The target was a DUF6795 domain-containing protein from Marinimicrobium, or possibly one domain of it, with the sequence: MSLFGEKQNIVVASPVEGIITHHGTPAAGAQVEQFLRWKDENGETRTVETDKSGHFLLPVREDEVRISPLSRFVIHQKITVRFQGEETVIWSLGTSHRELYGELGKKPEALHCELTGEPATMELEDGLLYTLCHWN

The starting design was a 68-residue minibinder: NISDDQEAKFLIFLFKRDARKIAKNGTAEELKEYFKEFMKDRAPFLSGDQILKIFRFFLEMLEEIEKR

Predicted complex (target, then binder):
């Protein structure tokens, strides 16, 4: 028995794959920045670029962590898009889920994020999501 | 909208959800211990107004337990 909790393999962030548009046109060459914070104050940032169709893929992020049974483990994720000198938060999620596709309880299909769209807030199972994206 | 604001909204949401579960199915001592541990971990990252929101909800849930 460890006083520091058991080590667990977790999914910090499931893959996020989708299409970004700006005024309805593919946002080609946009910078998609993902910030993740789950174990220390500084967090981790990863960046990918959209292709000619506005498509991007943020790969899975996994980690091995010790989780105290006495405290609530949480993960923060923010996805920000830079395109044509503008910066837009498309996805901001707090969650206690640590499983693959646990954030939404399913794999989001056909994810589409219009940079000029209206954001919404969604209450999830042990999570809160702010997004301007839509999915099936 | 800035991510710090959304992170705080999540923490308040999470506290309220957990406190409601304890108020429904737990004891006042469990709720007090949860509040203490939550604030120990999170208070340095919250504004005074956010802390007040959490504290007021904590008191509301203590009242719910007393009514049971």
């Amino acid at each position: 028995m460890s006083l520091f909790g058991e080590k667990q393999n977790i999914v910090v962030a499931s893959p996020v794959e989708g299409i970004i548009t700006h005024h309805g046109t593919p946002a080609a060459g946009a910078q998609v920045e993902q910030f993740l914070r789950w174990k220390d104050e500084n967090g981790e940032t990863r960046t990918v670029e959209t292709d000619k169709s506005g498509h991007f893929l943020l790969p899975v992020r996994e980690d091995e962590v010790r989780i105290s049974p006495l405290s609530r483990f949480v993960i923060h994720q923010k996805i920000t898009v830079r395109f044509q000198g503008e910066e837009t938060v498309i996805w901001s999620l707090g969650t206690s889920h640590r499983e693959l596709y646990g954030e939404l309880g399913k794999k989001p299909e056909a994810l589409h994020c219009e940079l000029t769209g209206e954001p919404a807030t969604m209450e999830l199972e042990d999570g809160l999501l702010y997004t301007l994206c839509h999915w099936n | 909208n800035i991510s710090d604001d959304q992170e705080a909204k999540f923490l308040i949401f999470l506290f309220k959800r957990d406190a409601r579960k304890i108020a429904k199915n737990g004891t006042a001592e469990e709720l007090k211990e949860y509040f203490k541990e939550f604030m120990k971990d999170r208070a340095p990252f919250l504004s005074g107004d956010q802390i007040l929101k959490i504290f007021r909800f904590f008191l509301e849930m203590l009242e719910e337990i007393e009514k049971r």

The site combined strand residues of the target, including Arg37, His76, Lys78, Leu128 and Tyr130, with loop residues such as Glu41, Arg72, Val74 and Asp126. The binder met it mainly through helix 1, with further contacts from helix 2 and the N-terminal loop. Each mutant carried one replacement and was compared with the template, the best design up to that point. All structures were computed, so every effect on binding is a prediction rather than a measurement.

R42H, in helix 2, was predicted to strengthen binding greatly. The binder's Arg42 had hydrogen-bonded to the backbone of target Arg72, and His42 kept that bond while also packing against target Val74. A compact ring may suit a spot where a polar backbone lies beside a hydrophobic side chain, although one comparison could not establish this. The mutant became the template.

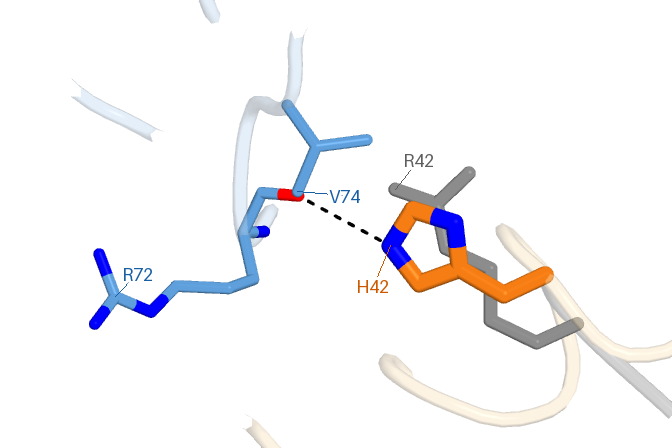
R42H beside target Arg72 and Val74, with the old side chain in gray, the new one in orange and target residues in blue. These views use one predicted model apiece and draw its polar contacts as dashes; some don't hold up in repeat predictions, and the text doesn't count them.

Y34F, also in helix 2, ranked worse and was dropped. Tyr34 had grazed target Arg72, whereas Phe34 made no lasting contact with the target. Since the two differ only by a hydroxyl, that group probably helped the ring sit at this polar edge.

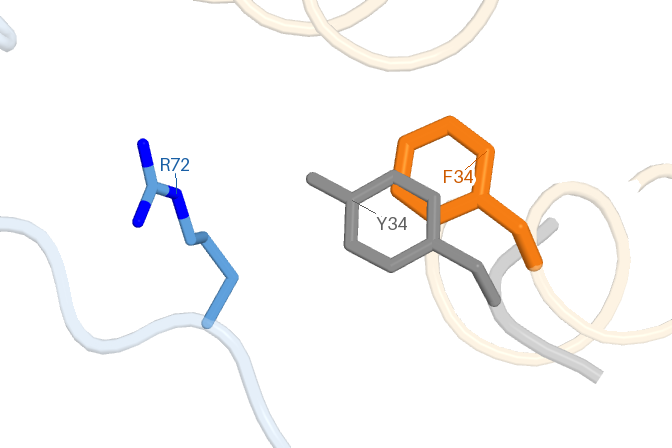
Y34F with target Arg72.

F13R, in helix 1, scored far below the template. Phe13 had packed against target Glu123 and Leu128, and with arginine there the binder could not be placed reliably. Despite the nearby acid, the position seemed to need a nonpolar face more than a positive charge.

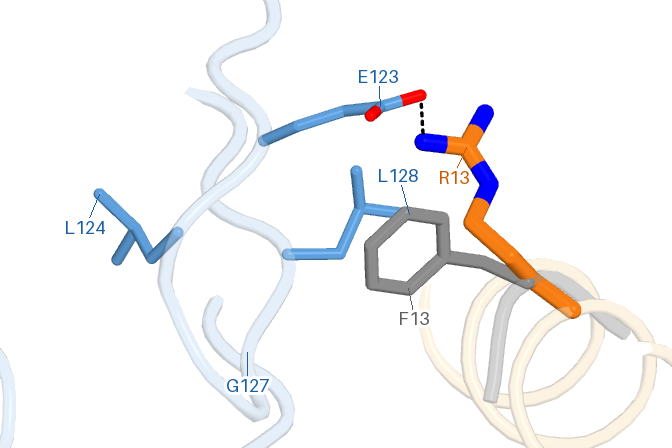
F13R with target Glu123, Leu124, Gly127 and Leu128.

R17K, one turn along the helix, was predicted to boost binding. Arg17 had formed a salt bridge with target Asp126, packed against it and hydrogen-bonded to the backbone of target Leu124, but it also lay close to the like charge of target Arg72. Lys17 kept only the salt bridge, while binder Phe13 gained contact with target Gly127. Relief of the repulsion may have outweighed the lost contacts. Lys17 joined His42 in the template.

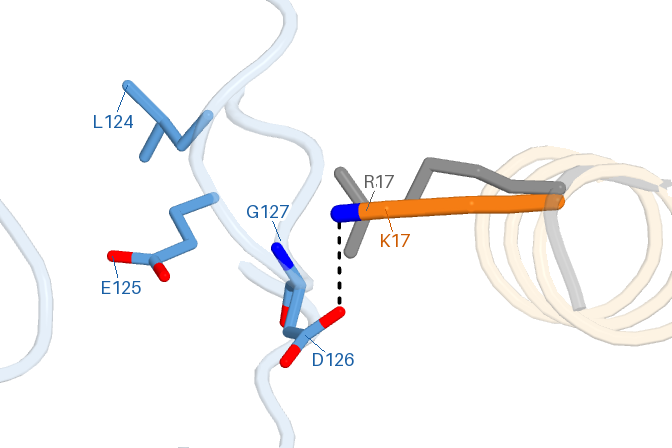
R17K with target Leu124, Glu125, Asp126 and Gly127.

The predicted effect of Q6V, early in helix 1, was negative. Val6 retained the packing of Gln6 against target Ser92 and Tyr130 and added Leu128. Elsewhere, binder Phe10 and Leu11 left target His76, gaining Asp126 and Val74 respectively, and Phe13 lost Gly127. Valine, which is β-branched and poorly suited to helices, may have shifted how the helix lay on the strands.

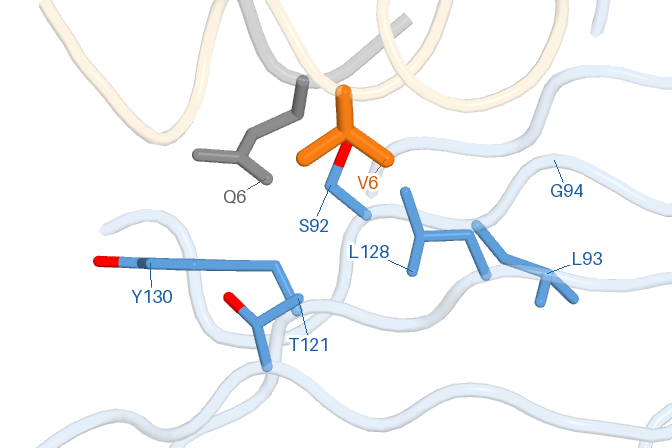
Q6V with target Ser92, Leu93, Gly94, Thr121, Leu128 and Tyr130.

F45Y, in helix 2, ranked level with the template and was not retained. Both rings packed against target Arg37 and Glu41, so the added hydroxyl appeared to be tolerated without contributing anything.

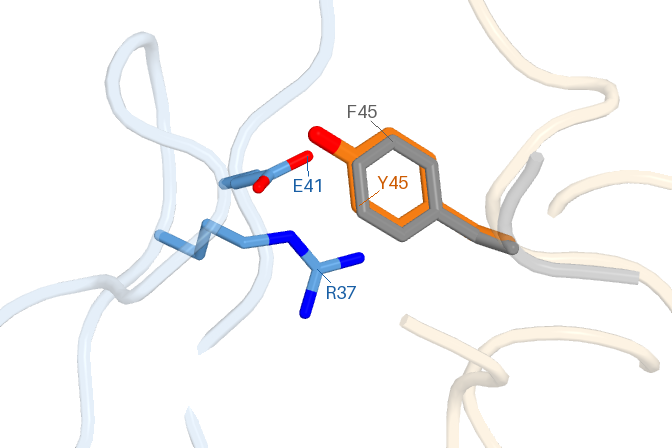
F45Y with target Arg37 and Glu41.

D18R, in helix 1, was predicted to weaken binding. Asp18 had packed against target Arg72 and formed a salt bridge with it, while lying near the like charge of target Asp126. Arg18 instead paired with Asp126 and hydrogen-bonded to target Ser96, and binder Leu14 lost its packing on Arg72. The new partners apparently did not make up for releasing Arg72.

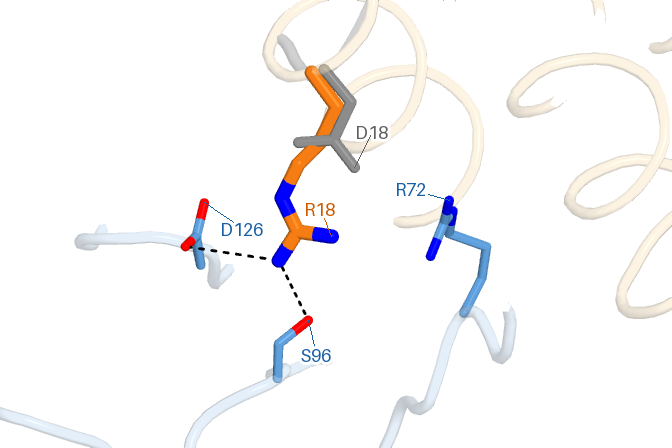
D18R with target Arg72, Ser96 and Asp126.

L14E, in the same helix, ranked far worse. Leu14 had rested against target Arg72, and the mutant gave no dependable binding arrangement. Glutamate might in principle pair with arginine, but the result suggested that this position relied on nonpolar packing, which a charged carboxylate would disrupt.

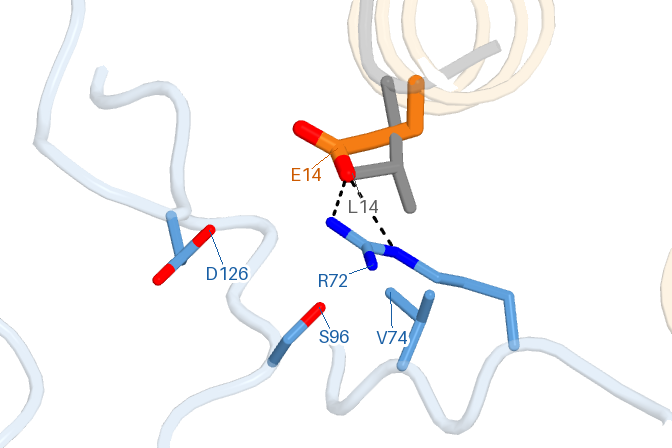
L14E with target Arg72, Val74, Ser96 and Asp126.

D4N, in the N-terminal loop, left predicted binding essentially unchanged, and the template kept Asp4. Its salt bridge with target Lys78 became a glancing contact in the mutant. An ion pair made from a presumably flexible, exposed terminus may be worth little.

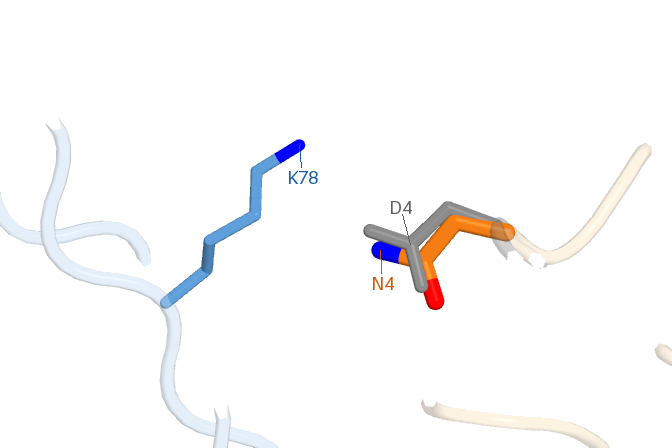
D4N with target Lys78.

E7L, in helix 1, was predicted to diminish binding sharply. Leu7 still packed against target His76, as Glu7 had, but could not preserve the salt bridge with target Arg37. Binder Phe10 and Leu11 also lost His76, Phe10 picked up target Asp126, and Phe13 lost target Gly127. This ion pair probably helped to hold the whole helix in position.

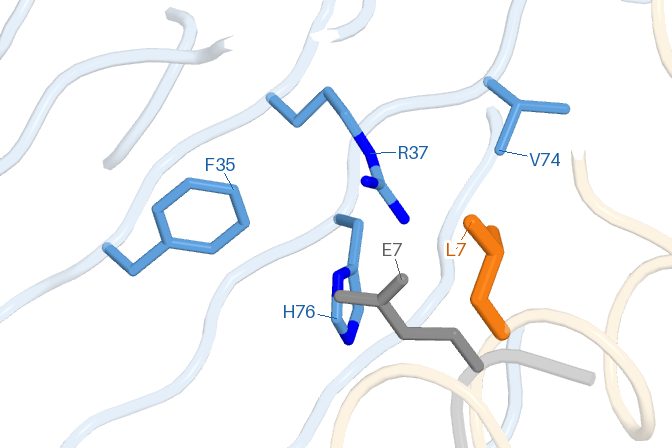
E7L with target Phe35, Arg37, Val74 and His76.

L14Y scored far below the template. In place of a leucine packed against target Arg72, the larger tyrosine left the binder without a credible position on the target. Taken with the glutamate mutant, this suggested a space suited to a medium-sized aliphatic side chain, intolerant of either charge or aromatic bulk.

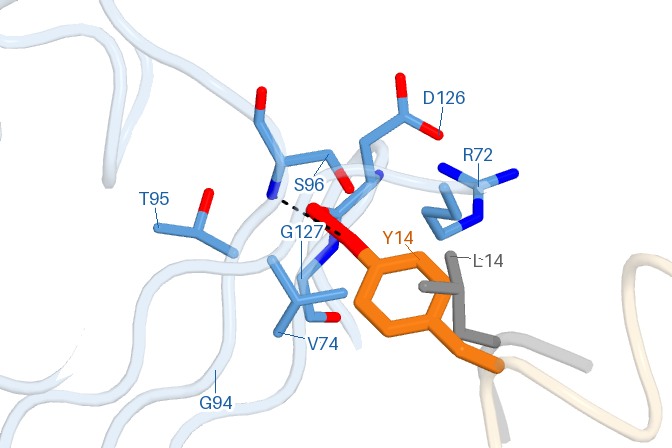
L14Y with target Arg72, Val74, Gly94, Thr95, Ser96, Asp126 and Gly127.

H42R, which restored the original residue, ranked about the same as the template, so His42 stayed. Arg42 kept the hydrogen bond to the backbone of target Arg72 but gave up Val74. Binder Phe45 also lost target Arg37, and binder Asp18 no longer lay close to target Asp126. The contacts did not explain why the earlier large difference failed to reappear. The advantage of histidine may have depended on residue 17, now lysine, or may have been overestimated.

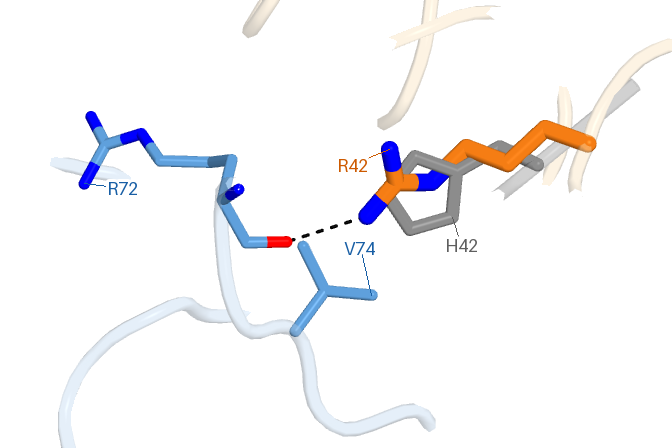
H42R with target Arg72 and Val74.

N1D had a neutral predicted effect and was not carried forward. Neither asparagine nor aspartate held a steady contact with the target from the tip of the N-terminal loop, so the added charge had no evident partner.

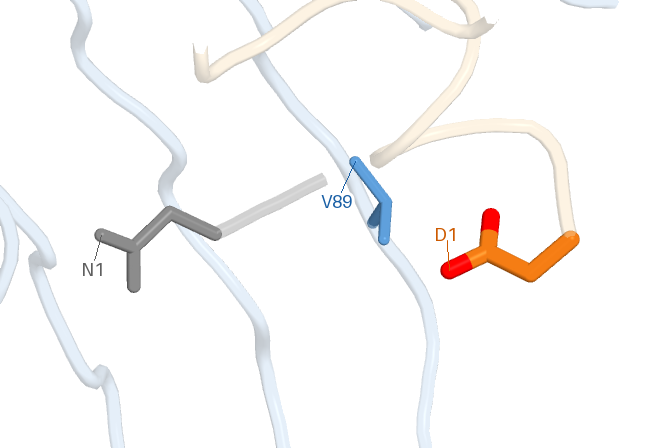
N1D with target Val89, the old binder laid onto the new pose.

D18S was predicted to weaken binding severely. Ser18 made no stable target contact, losing both the packing and the salt bridge of Asp18 with target Arg72. Removing the repulsion from target Asp126 evidently did not compensate. Both replacements here thus pointed to the value of pairing with Arg72, and arginine perhaps cost less because it found other partners.

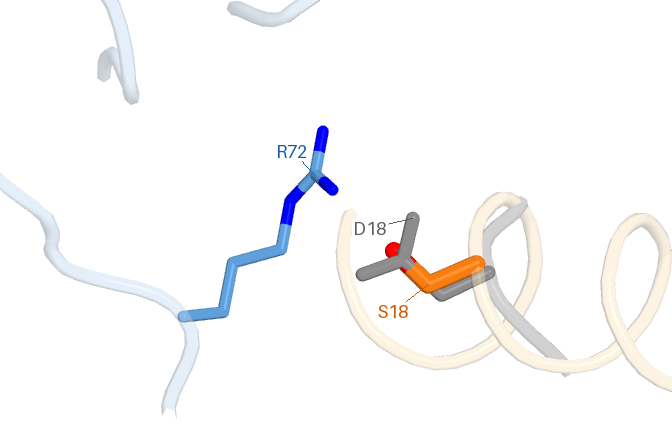
D18S with target Arg72.

K9V, in helix 1, ranked worse. Lysine and valine each only brushed target Leu128, and binder Phe13 lost its contact with target Gly127. These small changes explained little, though valine's low helical propensity may have contributed, as it may have at position 6.

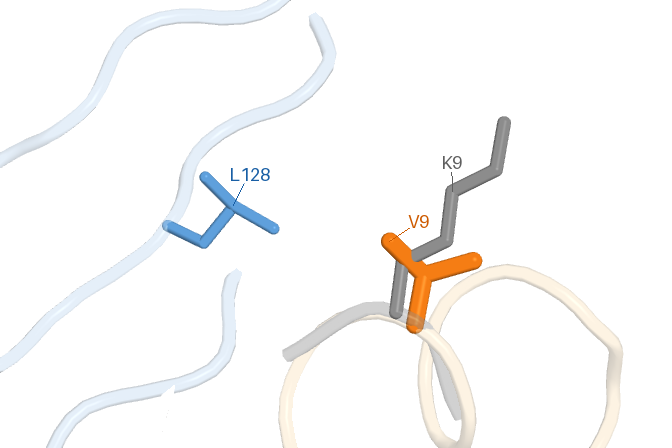
K9V with target Leu128.

The predicted effect of E33I, in helix 2, was positive, and the mutant became the template. Neither residue engaged the target, so the contacts did not account for the gain, which may have arisen within the binder. Binder Phe13 again lost target Gly127, suggesting that this contact was not decisive in the other mutants either.

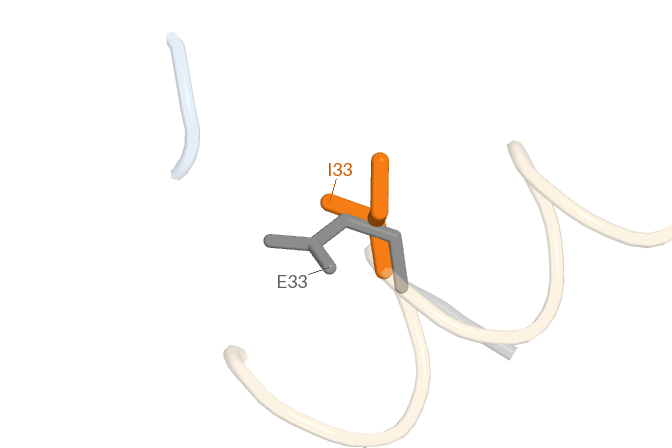
E33I, with no target residue close enough to be drawn.

The best design overall combined R17K, E33I and R42H, ranked far better than the starting design and had a confidently predicted interface. Its sequence was: NISDDQEAKFLIFLFKKDARKIAKNGTAEELKIYFKEFMKDHAPFLSGDQILKIFRFFLEMLEEIEKR

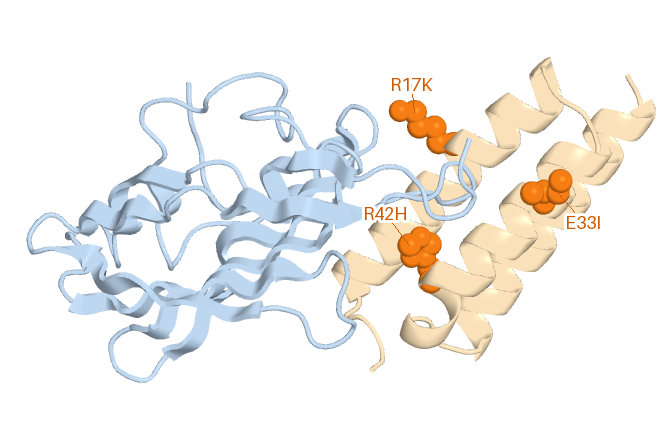
The final complex, with the target in pale blue, the binder in pale orange and the side chains that differ from the start as orange spheres.

Overall, the predictions favored a nonpolar face on helix 1 bordered by well-matched charges. That face needed an aromatic residue at binder position 13, against target Glu123 and Leu128, and leucine at 14, against target Arg72. Binder Phe10 and Leu11 lay over target Val74 and His76, but were never varied. Around them, the favored charges were Glu7 opposite target Arg37, Asp18 opposite target Arg72, and lysine rather than arginine at 17 opposite target Asp126.

In helix 2, the predictions favored Tyr34 beside target Arg72 and a hydrogen bond from position 42 to its backbone, with an uncertain preference for histidine. Ile33 helped for reasons the interface did not reveal, while positions 1, 4 and 45 tolerated conservative replacements. The changes to avoid were arginine at 13, charge or aromatic bulk at 14, loss of the acid at 7 or 18, and valine at 6 or 9.